# Shaping a nanobody against the S23 ribosomal protein

An arginine stands beside a glutamate on a helix of the S23 ribosomal protein, offering a positive charge, hydrogen-bond donors and a long side chain to lie against. Nearby, a short loop leads into the next helix. What should a nanobody bring to such a surface?

Target sequence: MAGSYKDLIVWQRAIQMTLAVYKLSAAFPKDETYGLTSQIRRASVSVASNIAEGYGRGSRGEYRQFLGIARGSNCEVQTQLFIARELGYGTPGLQKDADDLSDQVGKMLHALLDKLNRPSTN

Starting nanobody: QVQLVETGGGLVQPGGSLRLSCTASGYNFIKYSMNWVRQAPGKGLEWLSGISGLRVQTYYVDSVKGRFTISRDNAKNTLYLQMNSLQPDDTAVYFCARSYSYTKNLSYFDYWGQGTQVTVSS

The two are predicted to dock like this:
């Protein structure tokens, strides 16, 4: 019986990051509706979605593969957050909230992928 | 720890020029916007200029446009303010300050230097 992927701290943090991205991007200019706003929201949703999918597939190899995709999506979020800061989109507080969460997600994904790359000792 | 140190202040005659420097340490300089703020004797804080991390955006208050130029050297972690055509009402303590993005709202400036005195007098 797997616990739910909802018990994974990295998944919970990715959800928090996605919500912070939605709150931040709600303040982006209307000209960005089909540009940066759409892109960053899609990338942030993809992080949590790929964590959940990897967990749900139930093998170590598939779990690792989908965590790799989640890590790539998280890098995309971080890049788009940097672009938003350079353009002054949103408030500095909301920008920092989203960036801090994306950094935490990135560190958790890195640590988890390192663990899955090492030979099992058990 | 974050540290901002201003230099380059001094006494100058009306019409003269000064270049202020602000050396940053303890953080990833390129990730943050940087700002110049001044405080004239007996007055409140006045935001003057801001520059984004990759120098894509520069902003100036109307009273200094055309006379002051903000710049940064990211290889040296240094922010500059070139001040030309100085007048007695430019006399103030000049501070550099960090923000997560460029904004003129001082409540978003999380770290400040000690300030450097600029005096414009005959």
């Amino acid at each position: 019986m797997a616990g739910s992927y909802k018990d994974l701290i990295v998944w919970q943090r990715a959800i928090q990051m996605t919500l912070a991205v939605y709150k931040l991007s709600a303040a982006f200019p209307k000209d960005e509706t089909y540009g940066l706003t759409s892109q960053i929201r899609r990338a942030s949703v993809s992080v949590a979605s790929n964590i959940a999918e990897g967990y749900g597939r139930g093998s170590r190899g598939e779990y690792r593969q989908f965590l790799g995709i989640a890590r790539g999506s998280n890098c995309e979020v971080q890049t788009q957050l940097f672009i938003a800061r350079e353009l002054g989109y949103g408030t500095p507080g909301l920008q920092k909230d989203a960036d801090d969460l994306s950094d935490q997600v990135g560190k958790m994904l890195h640590a988890l992928l390192d663990k899955l790359n090492r030979p099992s000792t058990n | 720890q974050v540290q901002l140190v201003e230099t380059g202040g001094g006494l100058v005659q009306p019409g003269g020029s000064l270049r202020l420097s602000c050396t940053a340490s303890g953080y990833n300089f390129i990730k943050y916007s940087m700002n110049w703020v001044r405080q004239a004797p007996g007055k409140g804080l006045e935001w003057l200029s801001g520059i984004s991390g990759l120098r894509v955006q520069t902003y100036y208050v109307d009273s200094v446009k055309g006379r002051f130029t903000i710049s940064r050297d990211n290889a040296k972690n240094t922010l500059y303010l070139q001040m030309n055509s100085l007048q007695p009402d430019d006399t103030a303590v000049y501070f550099c300050a960090r923000s997560y993005s460029y904004t003129k709202n001082l409540s978003y400036f999380d770290y400040w230097g000690q300030g450097t005195q600029v005096t414009v007098s005959s």

The structures and outcomes that follow are computed by a structural model and, though plausible, remain untested by experiment. Each design is compared with the baseline, the best sequence so far. Numbering is sequential along each chain and follows no antibody scheme; CDR1, CDR2 and CDR3 are the nanobody's binding loops.

## Y100R

The starting nanobody has no reliable placement on the target, so the partners of its CDR3 residue Tyr100 are unknown. What happens when this aromatic ring gives way to a positively charged arginine?

Result: The substitution is predicted to weaken binding, and the start remains the baseline. The variant cannot be placed reliably either, so no contacts explain the loss.

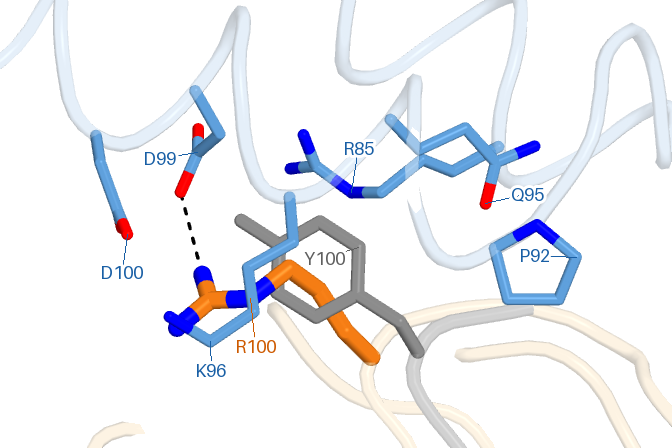
Y100R near target Arg85, Lys96 and Asp99, with the old side chain in gray, the new one in orange and target residues in blue. In every panel, a dashed line is a polar contact in that particular model; the text counts only contacts that most of the models share.

## Q57Y+Y108H

Binder Gln57 in CDR2 becomes tyrosine, while Tyr108 in CDR3 becomes histidine; neither has known partners at this point. How does adding a ring to one loop and shrinking a ring in another play out?

Result: The calculation disfavors the pair, and both are dropped. With the binding geometry still uncertain, neither can be singled out.

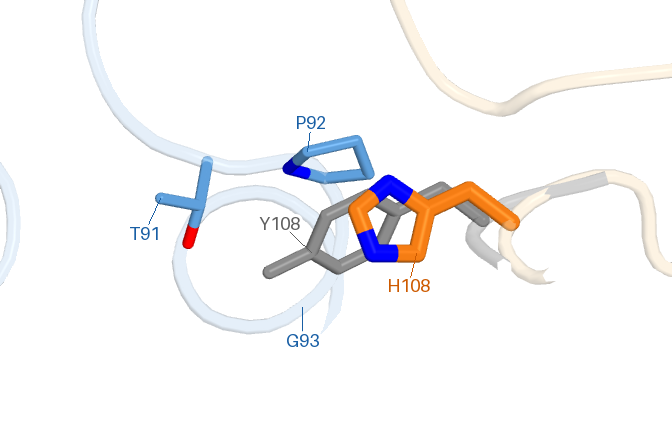
Y108H beside target Thr91, Pro92 and Gly93.

## G53N+S101Y

Two small binder residues with undefined contacts, Gly53 in CDR2 and Ser101 in CDR3, grow into asparagine and tyrosine. What does the extra bulk do?

Result: This design is inferior by the score and is set aside. Crowding or lost backbone freedom could be responsible, but there is no dependable complex in which to check.

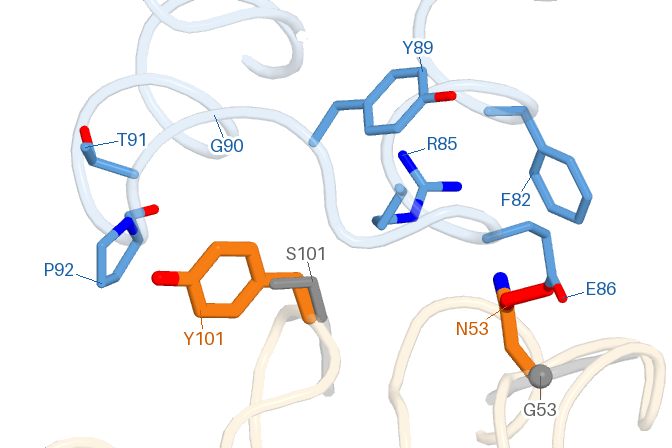
G53N and S101Y with target Phe82, Arg85, Glu86 and Pro92.

## Y100W+T103Y

In the binder's CDR3, whose contacts are still unresolved, Tyr100 becomes tryptophan and Thr103 becomes tyrosine. How does the target respond to more aromatic surface?

Result: A predicted loss leaves the baseline unchanged. The model again settles on no clear arrangement, so the cause stays open.

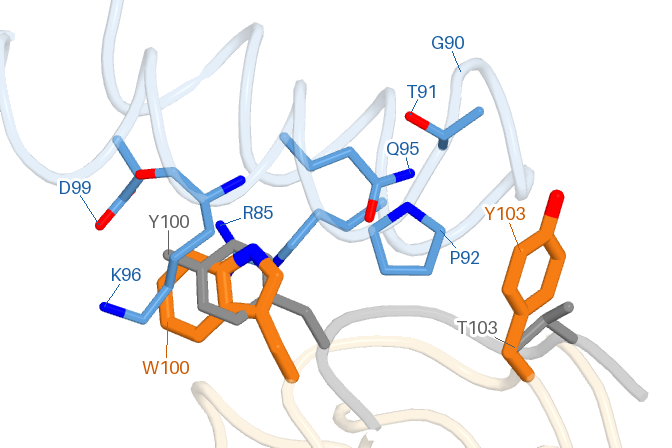
Y100W and T103Y near target Arg85, Pro92, Gln95 and Asp99.

## K31E

Binder Lys31 lies in CDR1 and has no established partner. What follows from reversing its charge with a glutamate?

Result: K31E is predicted to strengthen binding and joins the baseline. The nanobody now takes a defined position, with its Glu31 forming a salt bridge to target Arg85 and resting against target Phe82. A lysine here would probably repel that arginine, whereas a carboxylate complements it. Because the substitution comes alone, the gain belongs to it.

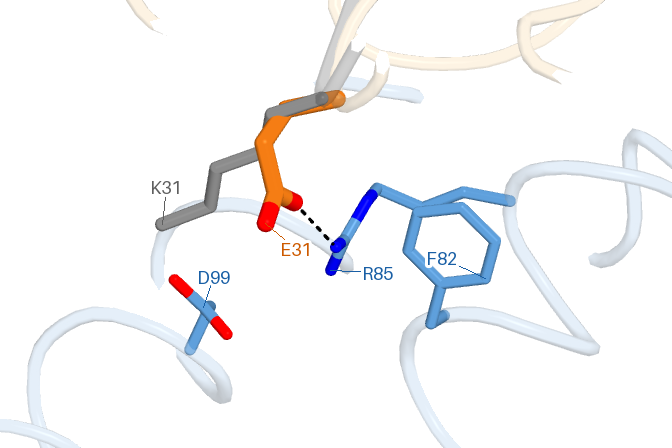
K31E with target Phe82, Arg85 and Asp99.

## R55K+Y100H

Binder Arg55 in CDR2 only grazes target Glu86. Binder Tyr100 hydrogen-bonds to target Arg85 and Asp99 and lies against both, as well as Pro92, Gln95 and Lys96. How do lysine and histidine compare in these roles?

Result: The pair is disfavored by the calculation and is not kept. Binder Lys55 remains peripheral, and His100 keeps the hydrogen bonds but leaves target Pro92. Binder Ser101 shifts from target Arg85 to Pro92 and Gln95, while binder Glu31 loses both its salt bridge and its contact with target Phe82. That rearrangement may account for the cost.

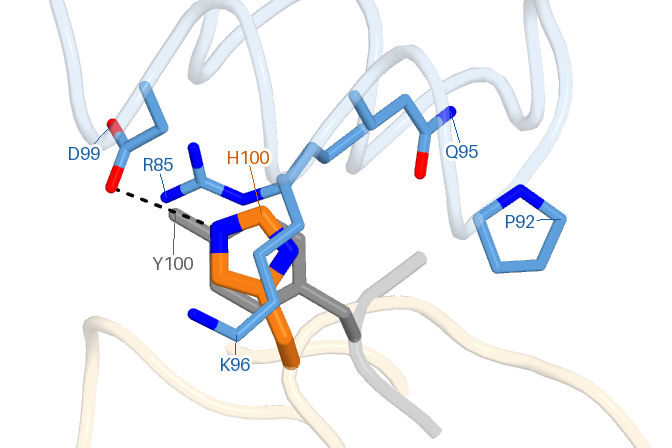
Y100H among target Arg85, Pro92, Gln95, Lys96 and Asp99.

## G53D+Q57R

The backbone of binder Gly53 hydrogen-bonds to target Glu86, and binder Gln57 brushes target Glu86 and Leu87. What if the first becomes an acidic aspartate and the second a basic arginine?

Result: The predicted loss is large, and the baseline stands. The nanobody no longer has a trustworthy placement. Repulsion between its Asp53 and target Glu86 is a reasonable suspect, though the arginine may contribute.

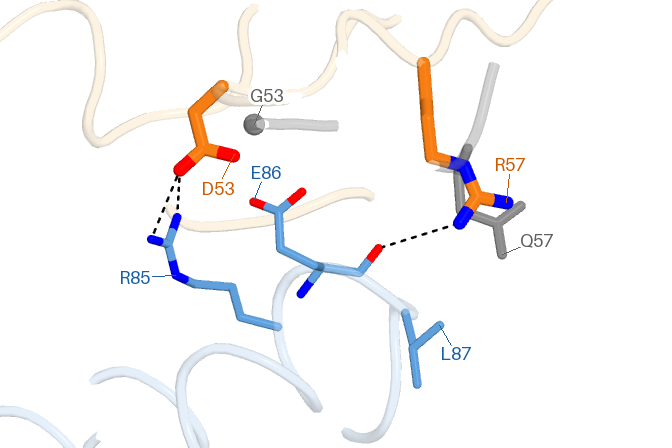
G53D and Q57R near target Arg85, Glu86 and Leu87.

## Y108R

Binder Tyr108 rests on target Thr91 and Pro92, where the loop meets the next helix. How does a long, charged arginine fare there?

Result: This single substitution is predicted to weaken binding greatly, so the tyrosine stays. The complex becomes poorly defined. Aromatic rings often stack well on proline, and a flexible, charged side chain is probably a poor replacement.

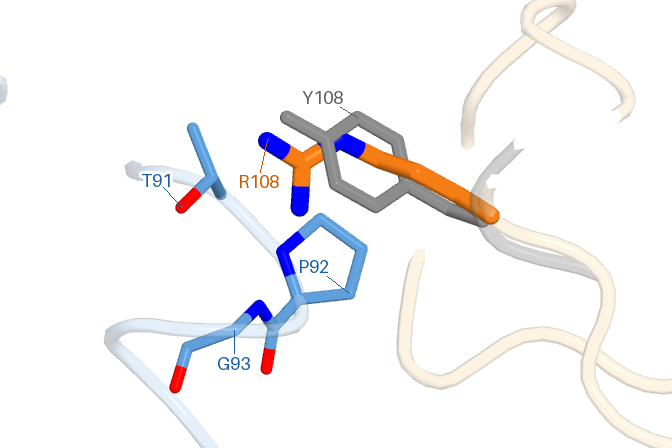
Y108R laid onto the baseline's pose, beside target Thr91, Pro92 and Gly93.

## E31A+Y100R

Binder Glu31 contacts target Phe82 and Arg85, while binder Tyr100 spans the surface from target Arg85 to Asp99. What comes of trimming the glutamate to alanine and turning the tyrosine into arginine?

Result: By the score this design is far inferior, and it is discarded. No clear binding mode survives. Target Arg85 presumably loses an acidic partner and gains a positive neighbor, although the two effects cannot be separated here.

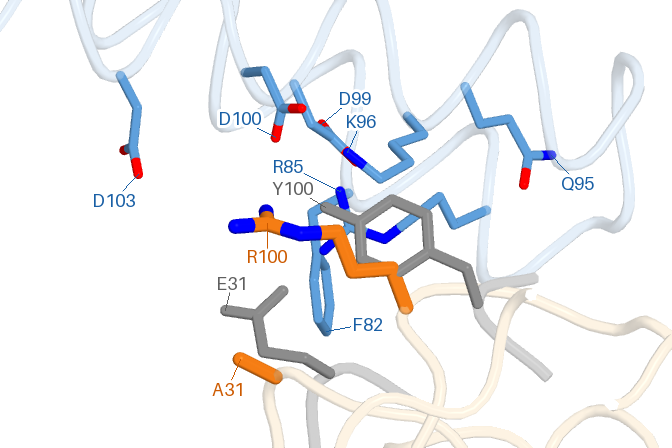
E31A and Y100R with target Phe82, Arg85, Lys96 and Asp99.

## V56K+Y102L

Binder Val56 in CDR2 lightly meets target Glu86 and Leu87. Binder Tyr102 in CDR3 covers target Gly88 and shares a backbone-to-backbone hydrogen bond with target Arg85. How do lysine and leucine, respectively, suit these spots?

Result: The calculation strongly disfavors them, and neither is retained. The model cannot position this variant with confidence. Glycine leaves the target backbone exposed, and a flat ring may cover it better than branched leucine does, but the lysine could also be at fault.

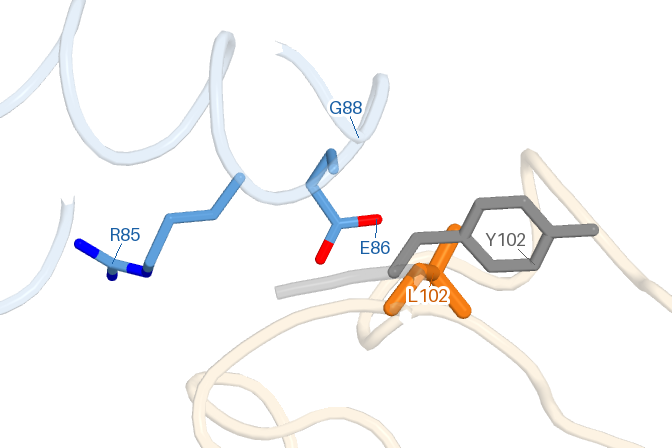
Y102L near target Arg85, Glu86 and Gly88.

## G53K+L54Y

Binder Gly53 and Leu54 both hydrogen-bond to target Glu86 through their backbones, and the leucine also nestles against target Phe82 and Glu86. What happens with a lysine near the acid and a tyrosine near the ring?

Result: Binding is predicted to weaken sharply, and the baseline holds. The interface is no longer well defined. Although both pairings look complementary, the larger side chains may push the CDR2 backbone away from target Glu86.

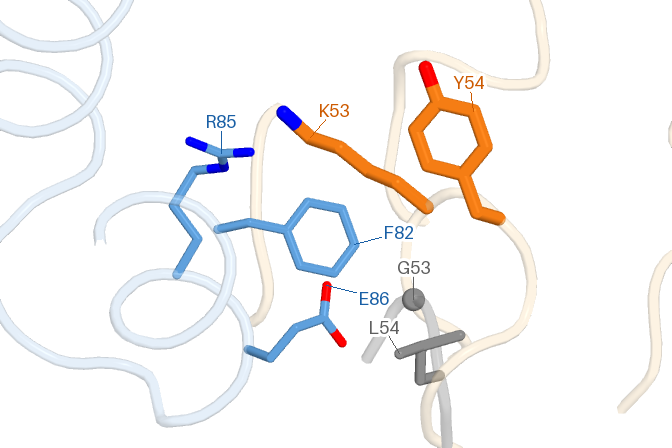
G53K and L54Y beside target Phe82, Arg85 and Glu86.

## S52T+Y108A

Binder Ser52 in CDR2 touches and hydrogen-bonds to target Glu86, while binder Tyr108 lies over target Thr91 and Pro92. What is the effect of adding a methyl group to the serine and cutting the tyrosine back to alanine?

Result: A large predicted loss rules out this design, whose position on the target is uncertain. Removal of the ring is a likely contributor, given Y108R, and the branched threonine may also disturb the hydrogen bond.

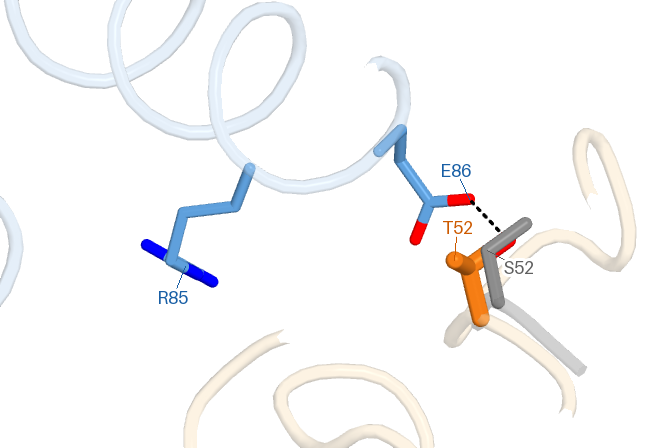
S52T next to target Arg85 and Glu86.

## G53A+Y100F

Binder Gly53, whose backbone bonds to target Glu86, gains a methyl group. Binder Tyr100, a hydrogen-bond partner of target Arg85 and Asp99, loses its hydroxyl. Which way does the balance tip?

Result: The design is superior by the score, and both substitutions enter the baseline. Binder Ala53 keeps the backbone bond, and binder Val56 now sits against target Glu86. Binder Phe100 gives up the hydrogen bonds but still lies along target Arg85, Gln95, Lys96 and Asp99. Its contact with target Pro92 goes, as does that of binder Glu31 with target Phe82. Alanine may steady CDR2, and the ring may matter more than its hydroxyl, but neither substitution is tested alone.

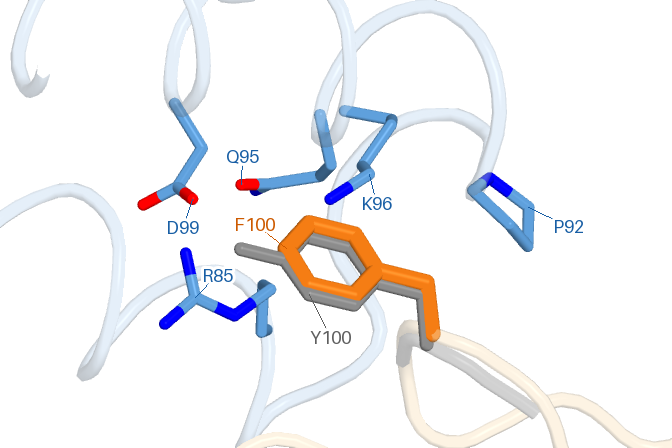
Y100F among target Arg85, Gln95, Lys96 and Asp99.

## F100Y+S101G

Binder Phe100 contacts target Arg85, Gln95, Lys96 and Asp99, and binder Ser101 leans on the same arginine. What if the ring regains its hydroxyl while the serine becomes glycine?

Result: The combination is predicted to weaken binding and is left behind. Binder Tyr100 recovers its hydrogen bonds, but Gly101 leaves target Arg85 and only skims target Pro92 and Gln95. Lost packing and a looser loop may outweigh anything those bonds provide.

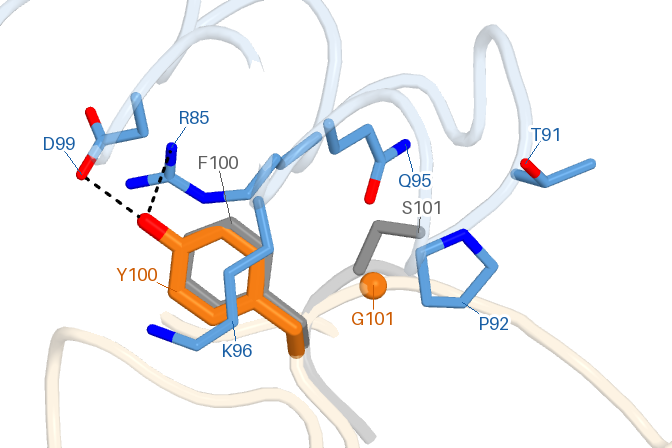
F100Y and S101G near target Arg85, Pro92, Gln95 and Asp99.

## Q57K+Y59W

In the binder's CDR2, Gln57 makes only glancing contact with target Glu86 and Leu87, and Tyr59 has no consistent partner. What do lysine and tryptophan do at this edge of the interface?

Result: The calculation favors the pair, and both are carried forward. Binder Lys57 lies against target Leu87, and binder Trp59 reaches target Gly88. The lysine's hydrocarbon stem and the broad indole ring probably extend the packed surface, though their shares of the gain are unknown.

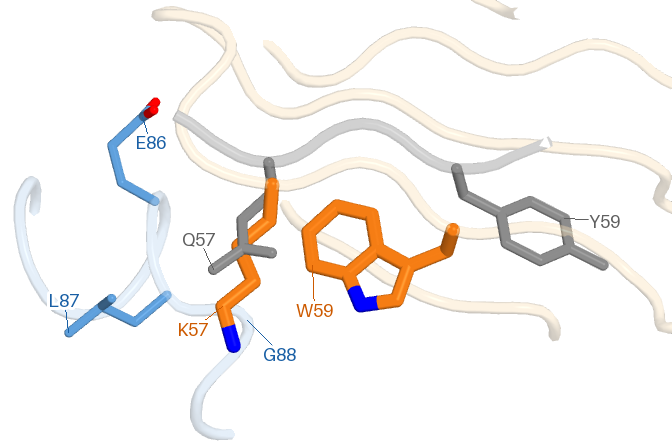
Q57K and Y59W with target Glu86, Leu87 and Gly88.

## F100Y+Y102D

Binder Phe100 rests along target Arg85, Gln95, Lys96 and Asp99, and binder Tyr102 covers target Gly88. How does the design fare with tyrosine at the first position and aspartate at the second?

Result: There is a large predicted loss, and neither substitution is adopted. The complex loses its clear geometry. Since F100Y also appears in a milder loss, suspicion falls on binder Asp102, which replaces a broad ring with a small charged group.

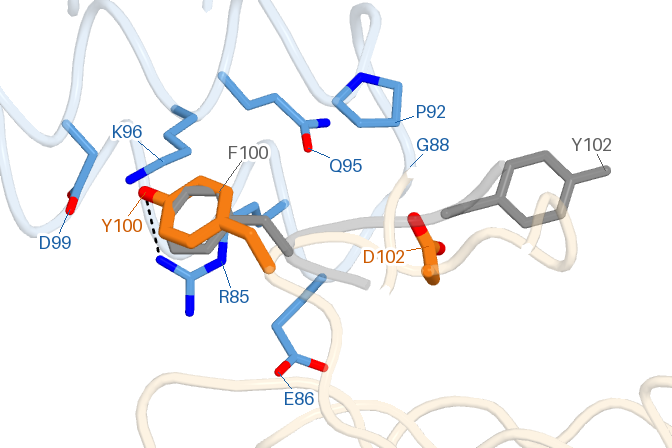
F100Y and Y102D near target Arg85, Glu86, Gly88 and Asp99.

## What the target asks of a binder

The best design overall carries K31E+G53A+Q57K+Y59W+Y100F. It is far superior to the start by the score, and its interface is predicted with moderate confidence.

Final sequence: QVQLVETGGGLVQPGGSLRLSCTASGYNFIEYSMNWVRQAPGKGLEWLSGISALRVKTWYVDSVKGRFTISRDNAKNTLYLQMNSLQPDDTAVYFCARSFSYTKNLSYFDYWGQGTQVTVSS

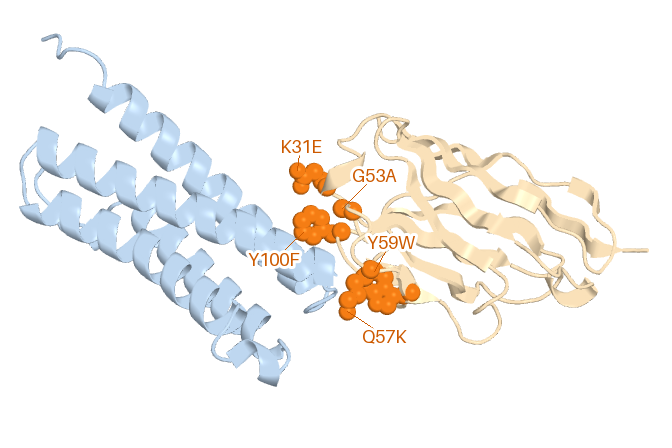
The whole final complex, with the target in pale blue, the binder in pale orange and the side chains that differ from the start as orange spheres.

The predictions favor a CDR2 that fits closely around target Glu86, with hydrogen bonds from binder Ser52 and the backbones of Ala53 and Leu54, and packing from Val56. Hydrocarbon surface flanks this center: binder Leu54 meets target Phe82, binder Lys57 meets target Leu87, and binder Trp59 meets target Gly88.

In CDR3 they favor aromatic rings, with binder Phe100 along target Arg85, Gln95, Lys96 and Asp99, binder Tyr102 over target Gly88, and binder Tyr108 on target Pro92. The binder's smaller Ser101 and Thr103 add packing on target Arg85 and Pro92, respectively. In CDR1, glutamate is preferred to lysine at position 31, although its salt bridge is not among the final design's steady contacts.

The calculations argue against arginine at binder position 108. Less directly, because the evidence comes mostly from paired substitutions, they also argue against anything larger than alanine at 53, arginine at 100, and loss of the ring at 102.